Q: The target is a DUF2383 domain-containing protein from Loktanella.

Target sequence: MPTDTRHVLHTIHTATNDILSGYDTMVERAEPEILPTVRDLQRMHREHAAAQANWLSRFAESGEDDESFQGSVNQAVVTIRDWITGLDENALSAVRDGEQKLLDVYDSTMTDWTVDGDADISDGLTRQFAEIEDKVAALPER

Starting antibody Fv, heavy chain (HC) and light chain (LC): VH: QVQLLESGAELARPGASVKLSCKASGYTFSSHFMQWVRQRPGQGLEWIGAIYPSLQITRYSQKFKGKATLTADTSSSTASMQLSSLASEDSAVYYCARIEPETSYWGQGTSVTVSS VL: DIQMTQSPSSLSASLGGKVTITCKANQDVSNKIAWYQHKPGKGPRLLIYYASNLASGISSRFSGSGSGRDYSFSISNLEPEDAATYYCLQDYLKRITFGGGTKLEIK

Here is the predicted structure of the unmutated complex.
Amino acid sequence: MPTDTRHVLHTIHTATNDILSGYDTMVERAEPEILPTVRDLQRMHREHAAAQANWLSRFAESGEDDESFQGSVNQAVVTIRDWITGLDENALSAVRDGEQKLLDVYDSTMTDWTVDGDADISDGLTRQFAEIEDKVAALPER
Amino acid sequence: QVQLLESGAELARPGASVKLSCKASGYTFSSHFMQWVRQRPGQGLEWIGAIYPSLQITRYSQKFKGKATLTADTSSSTASMQLSSLASEDSAVYYCARIEPETSYWGQGTSVTVSS
Amino acid sequence: DIQMTQSPSSLSASLGGKVTITCKANQDVSNKIAWYQHKPGKGPRLLIYYASNLASGISSRFSGSGSGRDYSFSISNLEPEDAATYYCLQDYLKRITFGGGTKLEIK
Repeated sequence: MPTDTRHVLHTIHTATNDILSGYDTMVERAEPEILPTVRDLQRMHREHAAAQANWLSRFAESGEDDESFQGSVNQAVVTIRDWITGLDENALSAVRDGEQKLLDVYDSTMTDWTVDGDADISDGLTRQFAEIEDKVAALPER
Repeated sequence: QVQLLESGAELARPGASVKLSCKASGYTFSSHFMQWVRQRPGQGLEWIGAIYPSLQITRYSQKFKGKATLTADTSSSTASMQLSSLASEDSAVYYCARIEPETSYWGQGTSVTVSS
Repeated sequence: DIQMTQSPSSLSASLGGKVTITCKANQDVSNKIAWYQHKPGKGPRLLIYYASNLASGISSRFSGSGSGRDYSFSISNLEPEDAATYYCLQDYLKRITFGGGTKLEIK
């Protein structure tokens, strides 16, 4: 099926909120030496999620069918829950894995996207992708 | 109708630099990655890098970091690549391209010849 | 950078025959594979995208398959116009790698 802007935004937004749920838990349990890193990533994803929600508001008034949308979103959702259980031994490894899974969602979802007419959203999502890459590249080695 | 028009052939000496350009039309230049690819004589295609013009976000192949510098001017819809410290192995045809999953658009190619 | 190993580097085949070309990536590329035809003096032509989808205007004699790291491309009922060099391309995470190419000669 062709991918439209609403689908792209919902898929990425769902994955962003999923990783945020993991960071919200991690902030409560992180050791002092990694807590600043975890909070920085949490802040970034909160900002990304807010921008995505704002863009999604353009489509809330259209009345599009939520059932076909929900099926597409479920295929792309990043599940972060499993890496939370390993926080105290491999926190940075879990962070890298979660962020990599999120980058995969951006890449896969945007690959099939027909962008015409939504250049500002394309620019915004491209910037978010680059910001995530930069944060991952800047992570301390274990 | 998407068109990519590249600058003309270049002849350079070893150690020099050249700047190639690619003028785009028929689409929103600022919000699509522009790719650069080369083909040396008798060799396959090599990806050099890409630029997203509105954000000036660049990606480079590791081989071409330090060799190629990508820029874009959104007001003229022109992408440019500067090749520095030219050597004989940089003699090739250089393409700009918009490569997307379902379609691609290629410039006609620019020949760069490096001779001593 | 992701490495793409394309095989064979060259082959000859008869009109009306079938050929198959393979590409192997050194990591999973999530089906972000395209196949291109390149003839001298022209820009590369997209044939197959996302591993198996036929590009617009391309004959169904061309096909692609594969997943993970291993991908294949085939041309059936070979025609004289199929003489060209063929490349696989991966574009996982906005970074591109070409395979080494396969030069096809029609006898």

A: All structures and effects on binding here come from computation, not from experiment.

Q: Numbering each chain sequentially, what does LC Y92→W do?

A: Predicted affinity decreases sharply. In CDR-L3, the tyrosine rests against target D104 and hydrogen-bonds to it. Tryptophan is bulkier and lacks the hydroxyl, so it may fit this acidic spot poorly, though the model finds no reliable binding arrangement to inspect.

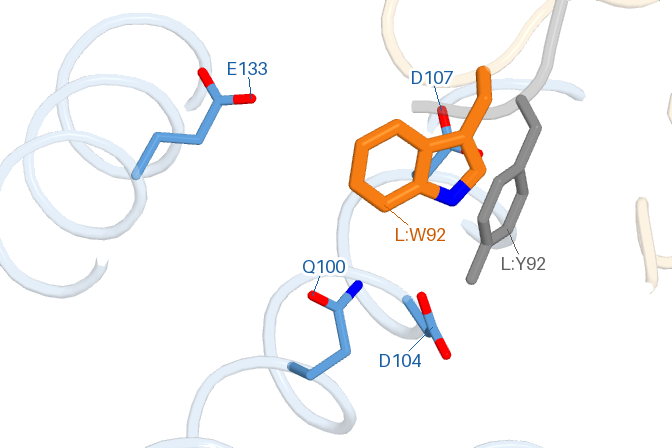
LC Y92→W overlaid on the earlier pose near target D104 and D107, with the old side chain gray, the new one orange and target residues blue. Each close-up shows one of several predicted models, with close polar atoms joined by dashes; the text counts only contacts that most of the models share.

Q: What about HC S31→T, in CDR-H1?

A: Predicted affinity is essentially unchanged. Serine hydrogen-bonds to target D123, while threonine, with its extra methyl group, leans on target A119 instead. The two contacts seem to be of similar worth. The starting sequence remains the working design.

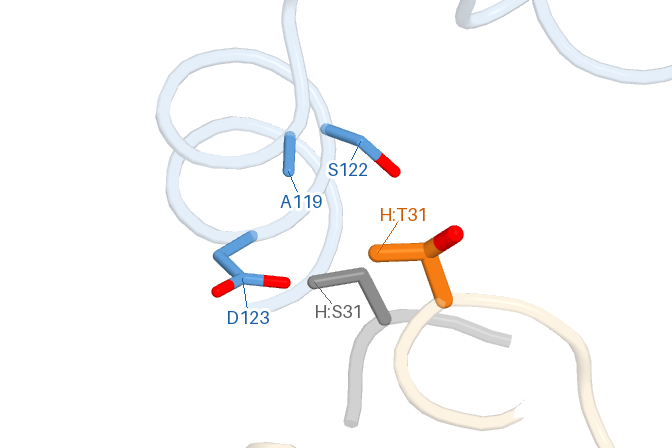
HC S31→T beside target A119, S122 and D123.

Q: And LC L93→I, in CDR-L3?

A: It is predicted to bind worse. Leucine lies against target L103, D107 and F129, and its backbone hydrogen-bonds to D107. Isoleucine keeps that bond but trades the packing on D107 for target E133, while LC K32 gains a hydrogen bond to target S108. Branching next to the backbone may suit this patch less well.

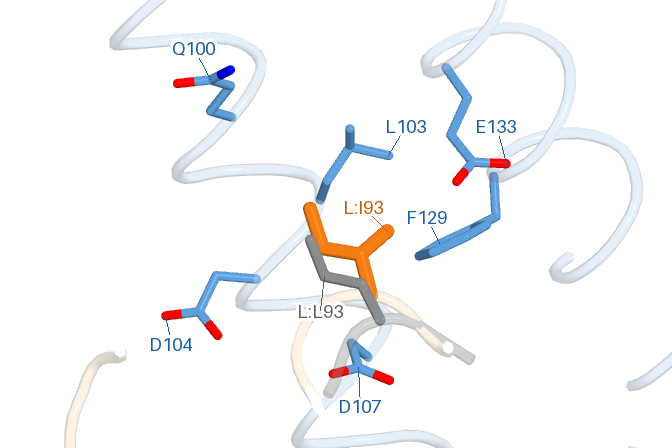
LC L93→I among target L103, D107, F129 and E133.

Q: How does HC S31→D + HC L55→P + HC R59→W + LC L93→I fare?

A: The combination is expected to reduce affinity greatly. No dependable complex emerges, so only the old contacts offer clues. Aspartate puts a negative charge by target D123. In CDR-H2, proline replaces a leucine covering target D123, T126 and R127, and tryptophan cannot make arginine's salt bridge to target E133. LC I93 is already unfavorable alone, but the blame cannot be apportioned.

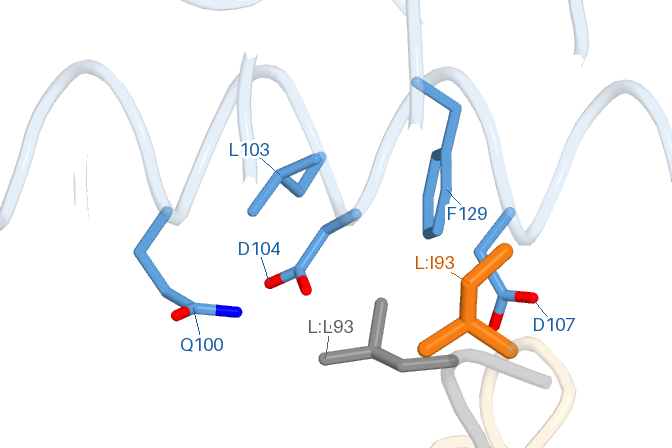
LC L93→I overlaid on the earlier pose near target L103, D107 and F129.

Q: What happens with LC Y92→S?

A: This is predicted to weaken binding severely, and the docking becomes uncertain. Serine has a hydroxyl, but probably cannot reach target D104 or cover it as the ring does. Taken with the tryptophan result, this suggests the site needs tyrosine's particular shape and reach.

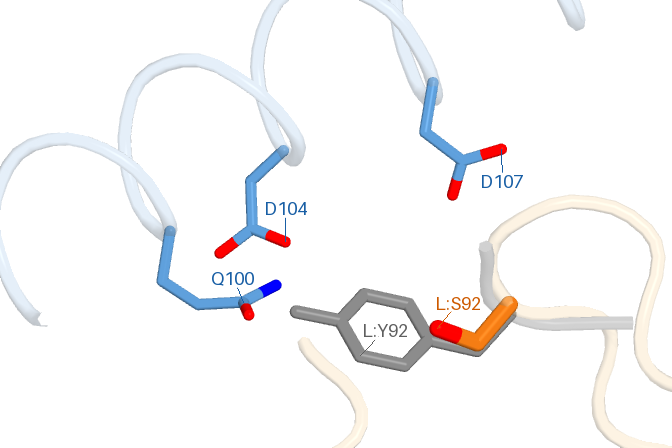
LC Y92→S near target Q100, D104 and D107.

Q: What does HC Y52→Q do in CDR-H2?

A: Predicted affinity decreases steeply. The tyrosine hydrogen-bonds to target S122 and to both the side chain and backbone of D123, while lying against D123 and T126. Glutamine can form hydrogen bonds too, but lacks the rigid, flat ring that probably holds this network together. The variant cannot be placed with confidence.

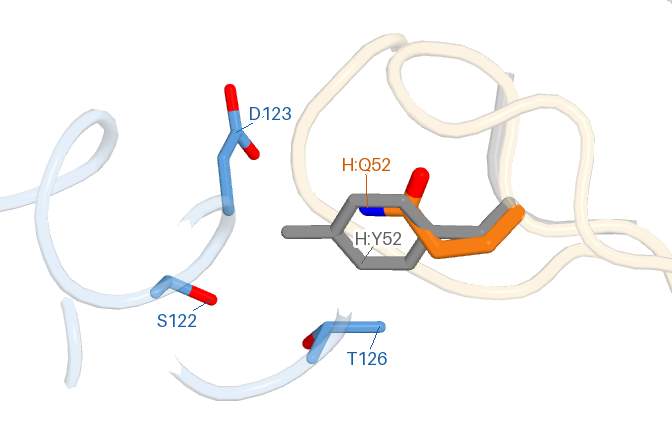
HC Y52→Q overlaid on the earlier pose near target S122, D123 and T126.

Q: And HC I57→L, in the same loop?

A: That swap is expected to enhance affinity. Both side chains sit against target A130, a small nonpolar residue on a helix, so the contacts do not explain the difference. Leucine may simply fit more comfortably. The working design now carries HC L57.

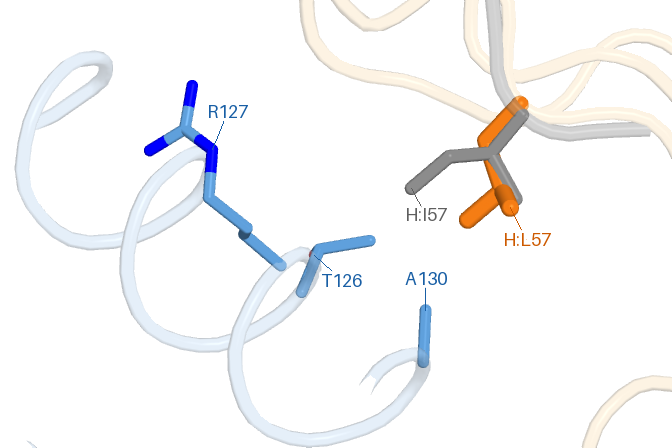
HC I57→L beside target T126, R127 and A130.

Q: What about HC S31→D by itself?

A: The design is predicted to bind much worse, with no convincing pose. Serine's hydrogen-bond partner is target D123, which would likely repel another carboxylate. Threonine gives up that bond harmlessly, so the added charge is the more plausible problem.

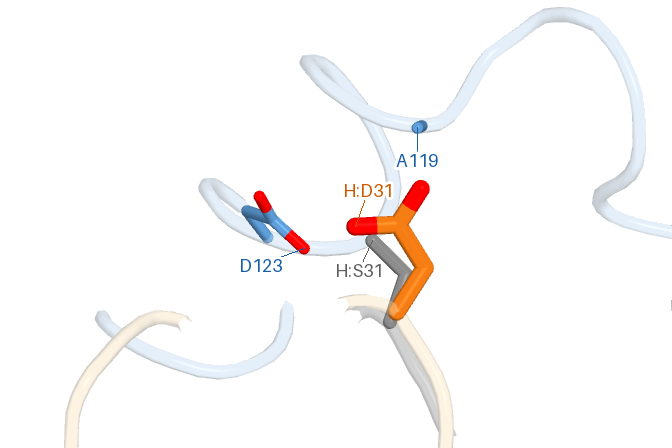
HC S31→D overlaid on the earlier pose near target A119 and D123.

Q: How does HC P101→N, in CDR-H3, turn out?

A: Predicted affinity increases. Proline packs against target T111. Asparagine keeps that contact and adds a hydrogen bond to D112 in the adjoining target loop, and LC K94 settles against target F129. An amide can donate to a carboxylate as proline cannot, which probably helps. HC N101 joins HC L57 in the working design.

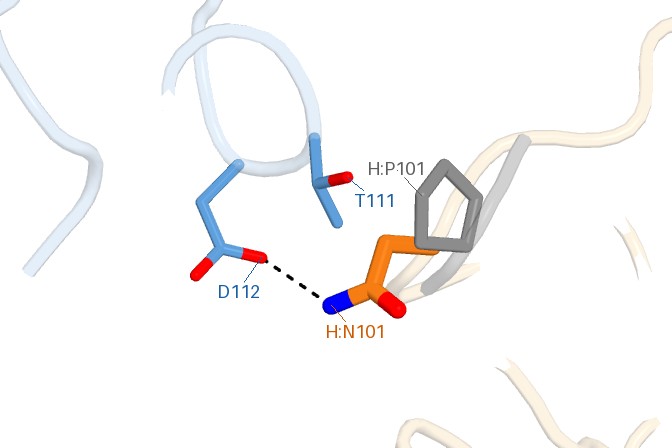
HC P101→N beside target T111 and D112.

Q: What is the effect of LC S30→K, in CDR-L1?

A: It is predicted to weaken binding greatly. The serine has no lasting contact with the target, and the lysine variant yields no trustworthy complex. A positive charge near target D104 looks chemically reasonable, and the contacts leave this result unexplained.

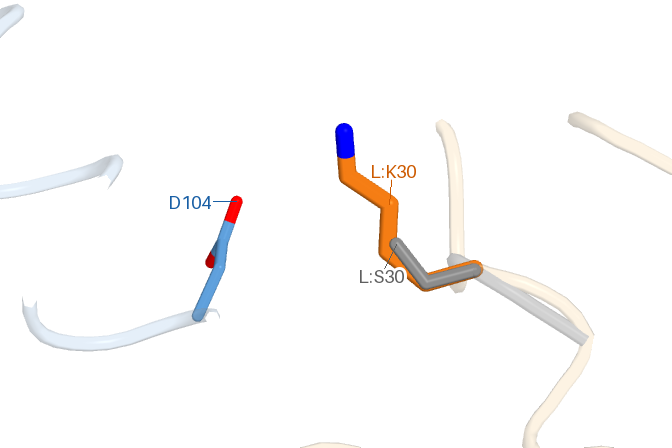
LC S30→K overlaid on the earlier pose near target D104.

Q: What about HC L55→H + LC D91→K + LC L93→I + LC K94→N?

A: Together they are expected to reduce affinity. HC H55 keeps the packing on target T126 and R127 and adds D123. In CDR-L3, LC K91 only grazes the target, like the aspartate before it. LC I93 leaves target L103 for M110, and LC N94 exchanges packing on target F129 for a hydrogen bond to E133.

Elsewhere, LC K32 loses its hydrogen bond to target T111. Target D112 now bonds to the CDR-H3 backbone instead of the HC N101 side chain, and lies close to the like-charged HC E100. These shifts may outweigh the new contacts, but no single swap can be held responsible.

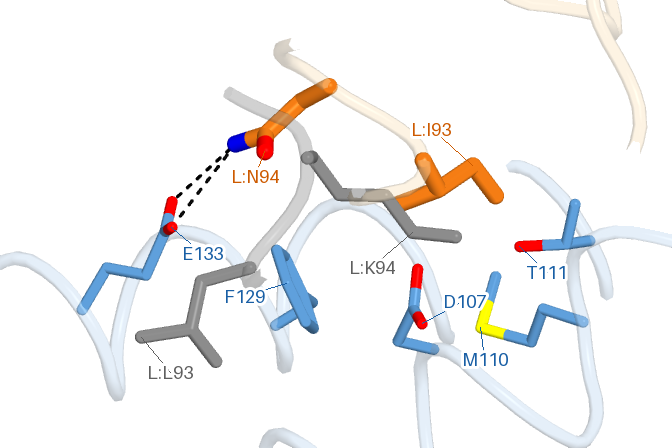
LC L93→I + LC K94→N near target D107, M110, F129 and E133, with the old binder overlaid on the new pose.

Q: And LC L93→T?

A: Predicted affinity decreases dramatically, and no clear binding mode remains. Threonine branches near the backbone like isoleucine, but is smaller and polar. It probably cannot cover the greasy surface of target L103 and F129 as leucine does.

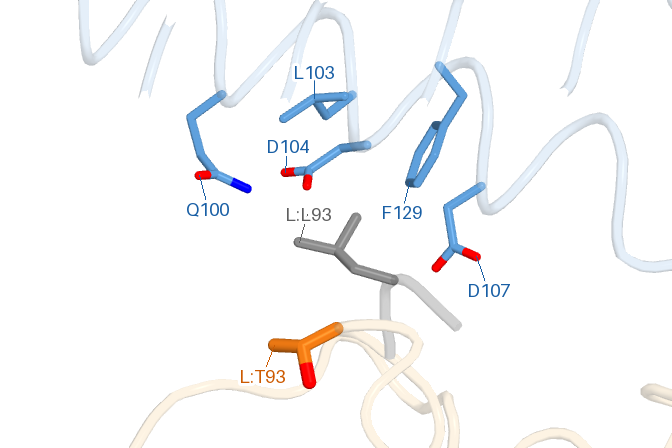
LC L93→T overlaid on the earlier pose near target L103, D107 and F129.

Q: What does HC Y52→G do?

A: This design is predicted to bind far worse, and its position on the target is unresolved. Glycine removes the whole side chain that engages target S122, D123 and T126, and may loosen the loop. As with glutamine, the result points to tyrosine as an anchor.

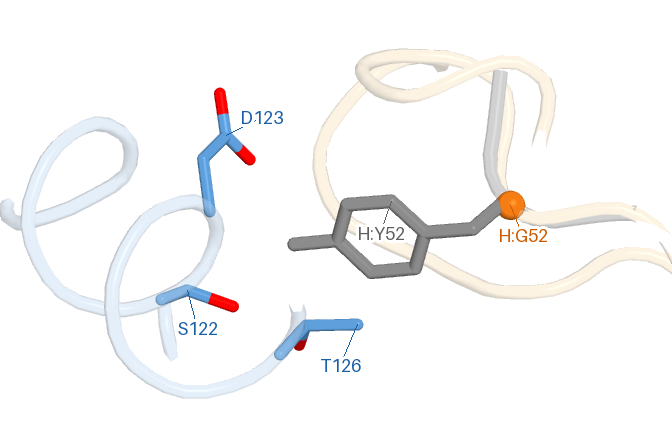
HC Y52→G overlaid on the earlier pose near target S122, D123 and T126.

Q: How about HC F33→W + HC N101→D + HC E102→K + LC L93→F?

A: Predicted affinity stays about level. HC W33, in CDR-H1, rests on target T126 as phenylalanine does. HC D101 loses the hydrogen bond to target D112, while HC K102 turns a like-charge encounter with that residue into a salt bridge. LC F93 keeps target D107 and F129, gives up L103, and spreads onto Y106, M110 and T126.

LC Y50 and LC Y92 also gain hydrogen bonds, while LC K94 leaves target F129. Gains and losses may cancel, and none of these swaps is carried forward.

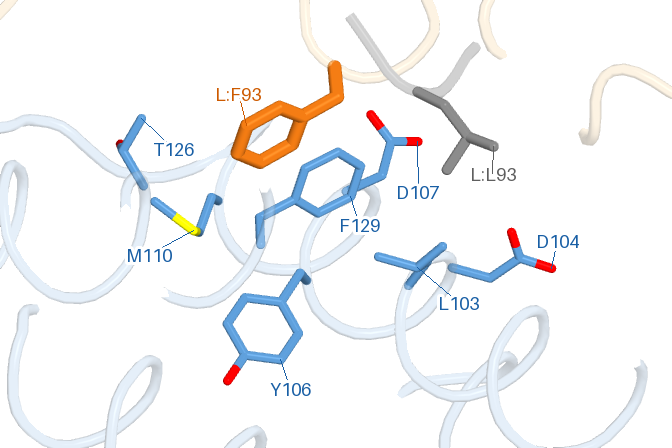
LC L93→F among target L103, Y106, D107, M110, T126 and F129.

Q: What happens with HC S31→T + HC E100→Q + HC E102→K + LC S30→K?

A: This set is predicted to strengthen binding. HC T31 drops the hydrogen bond to target D123 and nestles against A119 and S122. HC Q100 hydrogen-bonds to the backbone of target M110, where glutamate has no stable partner. HC K102 makes no persistent contact, but removes a negative charge near target D112. LC K30 forms a salt bridge with target D104. In addition, LC Y92 gains a hydrogen bond to target Q100, and HC L55 touches target D123.

Making the antibody less negative plausibly suits this acidic surface, though no swap earns the credit individually. LC K30 is strongly unfavorable alone, so its value appears to depend on its companions. The whole set enters the working design.

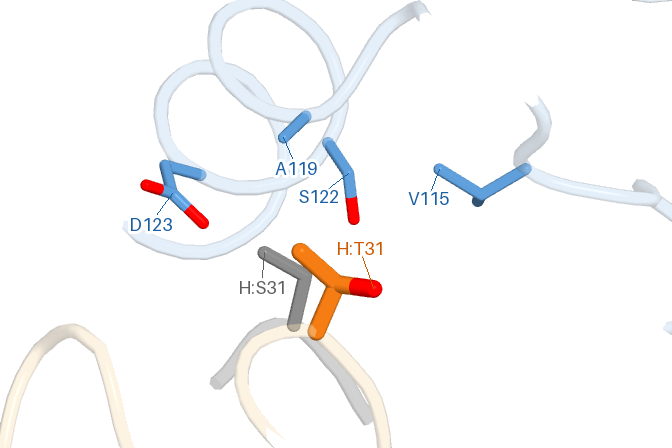
HC S31→T beside target A119, S122 and D123.

Q: Which design is best overall?

A: That last one, which is predicted to bind far better than the start and has a confidently modelled interface. It carries HC S31→T + HC I57→L + HC E100→Q + HC P101→N + HC E102→K + LC S30→K.

Final sequence: VH: QVQLLESGAELARPGASVKLSCKASGYTFSTHFMQWVRQRPGQGLEWIGAIYPSLQLTRYSQKFKGKATLTADTSSSTASMQLSSLASEDSAVYYCARIQNKTSYWGQGTSVTVSS VL: DIQMTQSPSSLSASLGGKVTITCKANQDVKNKIAWYQHKPGKGPRLLIYYASNLASGISSRFSGSGSGRDYSFSISNLEPEDAATYYCLQDYLKRITFGGGTKLEIK

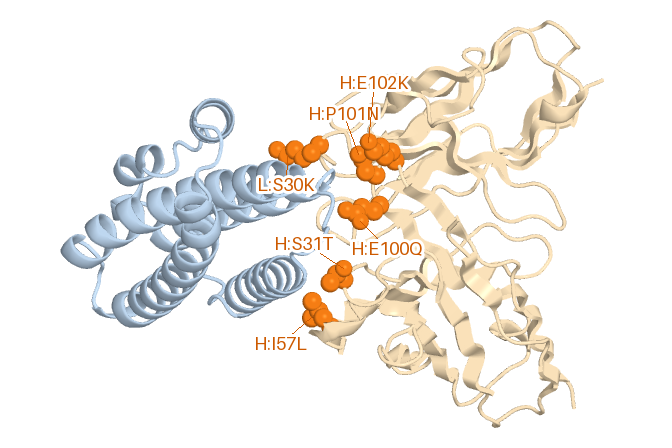
The whole final complex, with the target pale blue, the binder pale orange and side chains that differ from the start as orange spheres.

Q: What does this target want from a binder?

A: The predictions favor tyrosines at HC 52 and LC 92, where a ring and hydroxyl both cover and hydrogen-bond to the helical aspartates, target D123 and D104. They favor leucine at LC 93 against target L103 and F129, although phenylalanine is tolerated in one combination, and leucine at HC 57 against target A130. HC F33 and HC L55 add packing around target T126.

The acidic surface is matched by positive or neutral polar partners: LC K32 for target D107, HC R59 for target E133, HC S54 for target D123 and HC N101 for target D112. HC 31 suits a small, uncharged serine or threonine. HC Q100, HC K102 and LC K30 are supported only as part of their set.

The predictions argue against replacing either tyrosine, putting aspartate at HC 31, using isoleucine or threonine at LC 93, or adding lysine at LC 30 alone.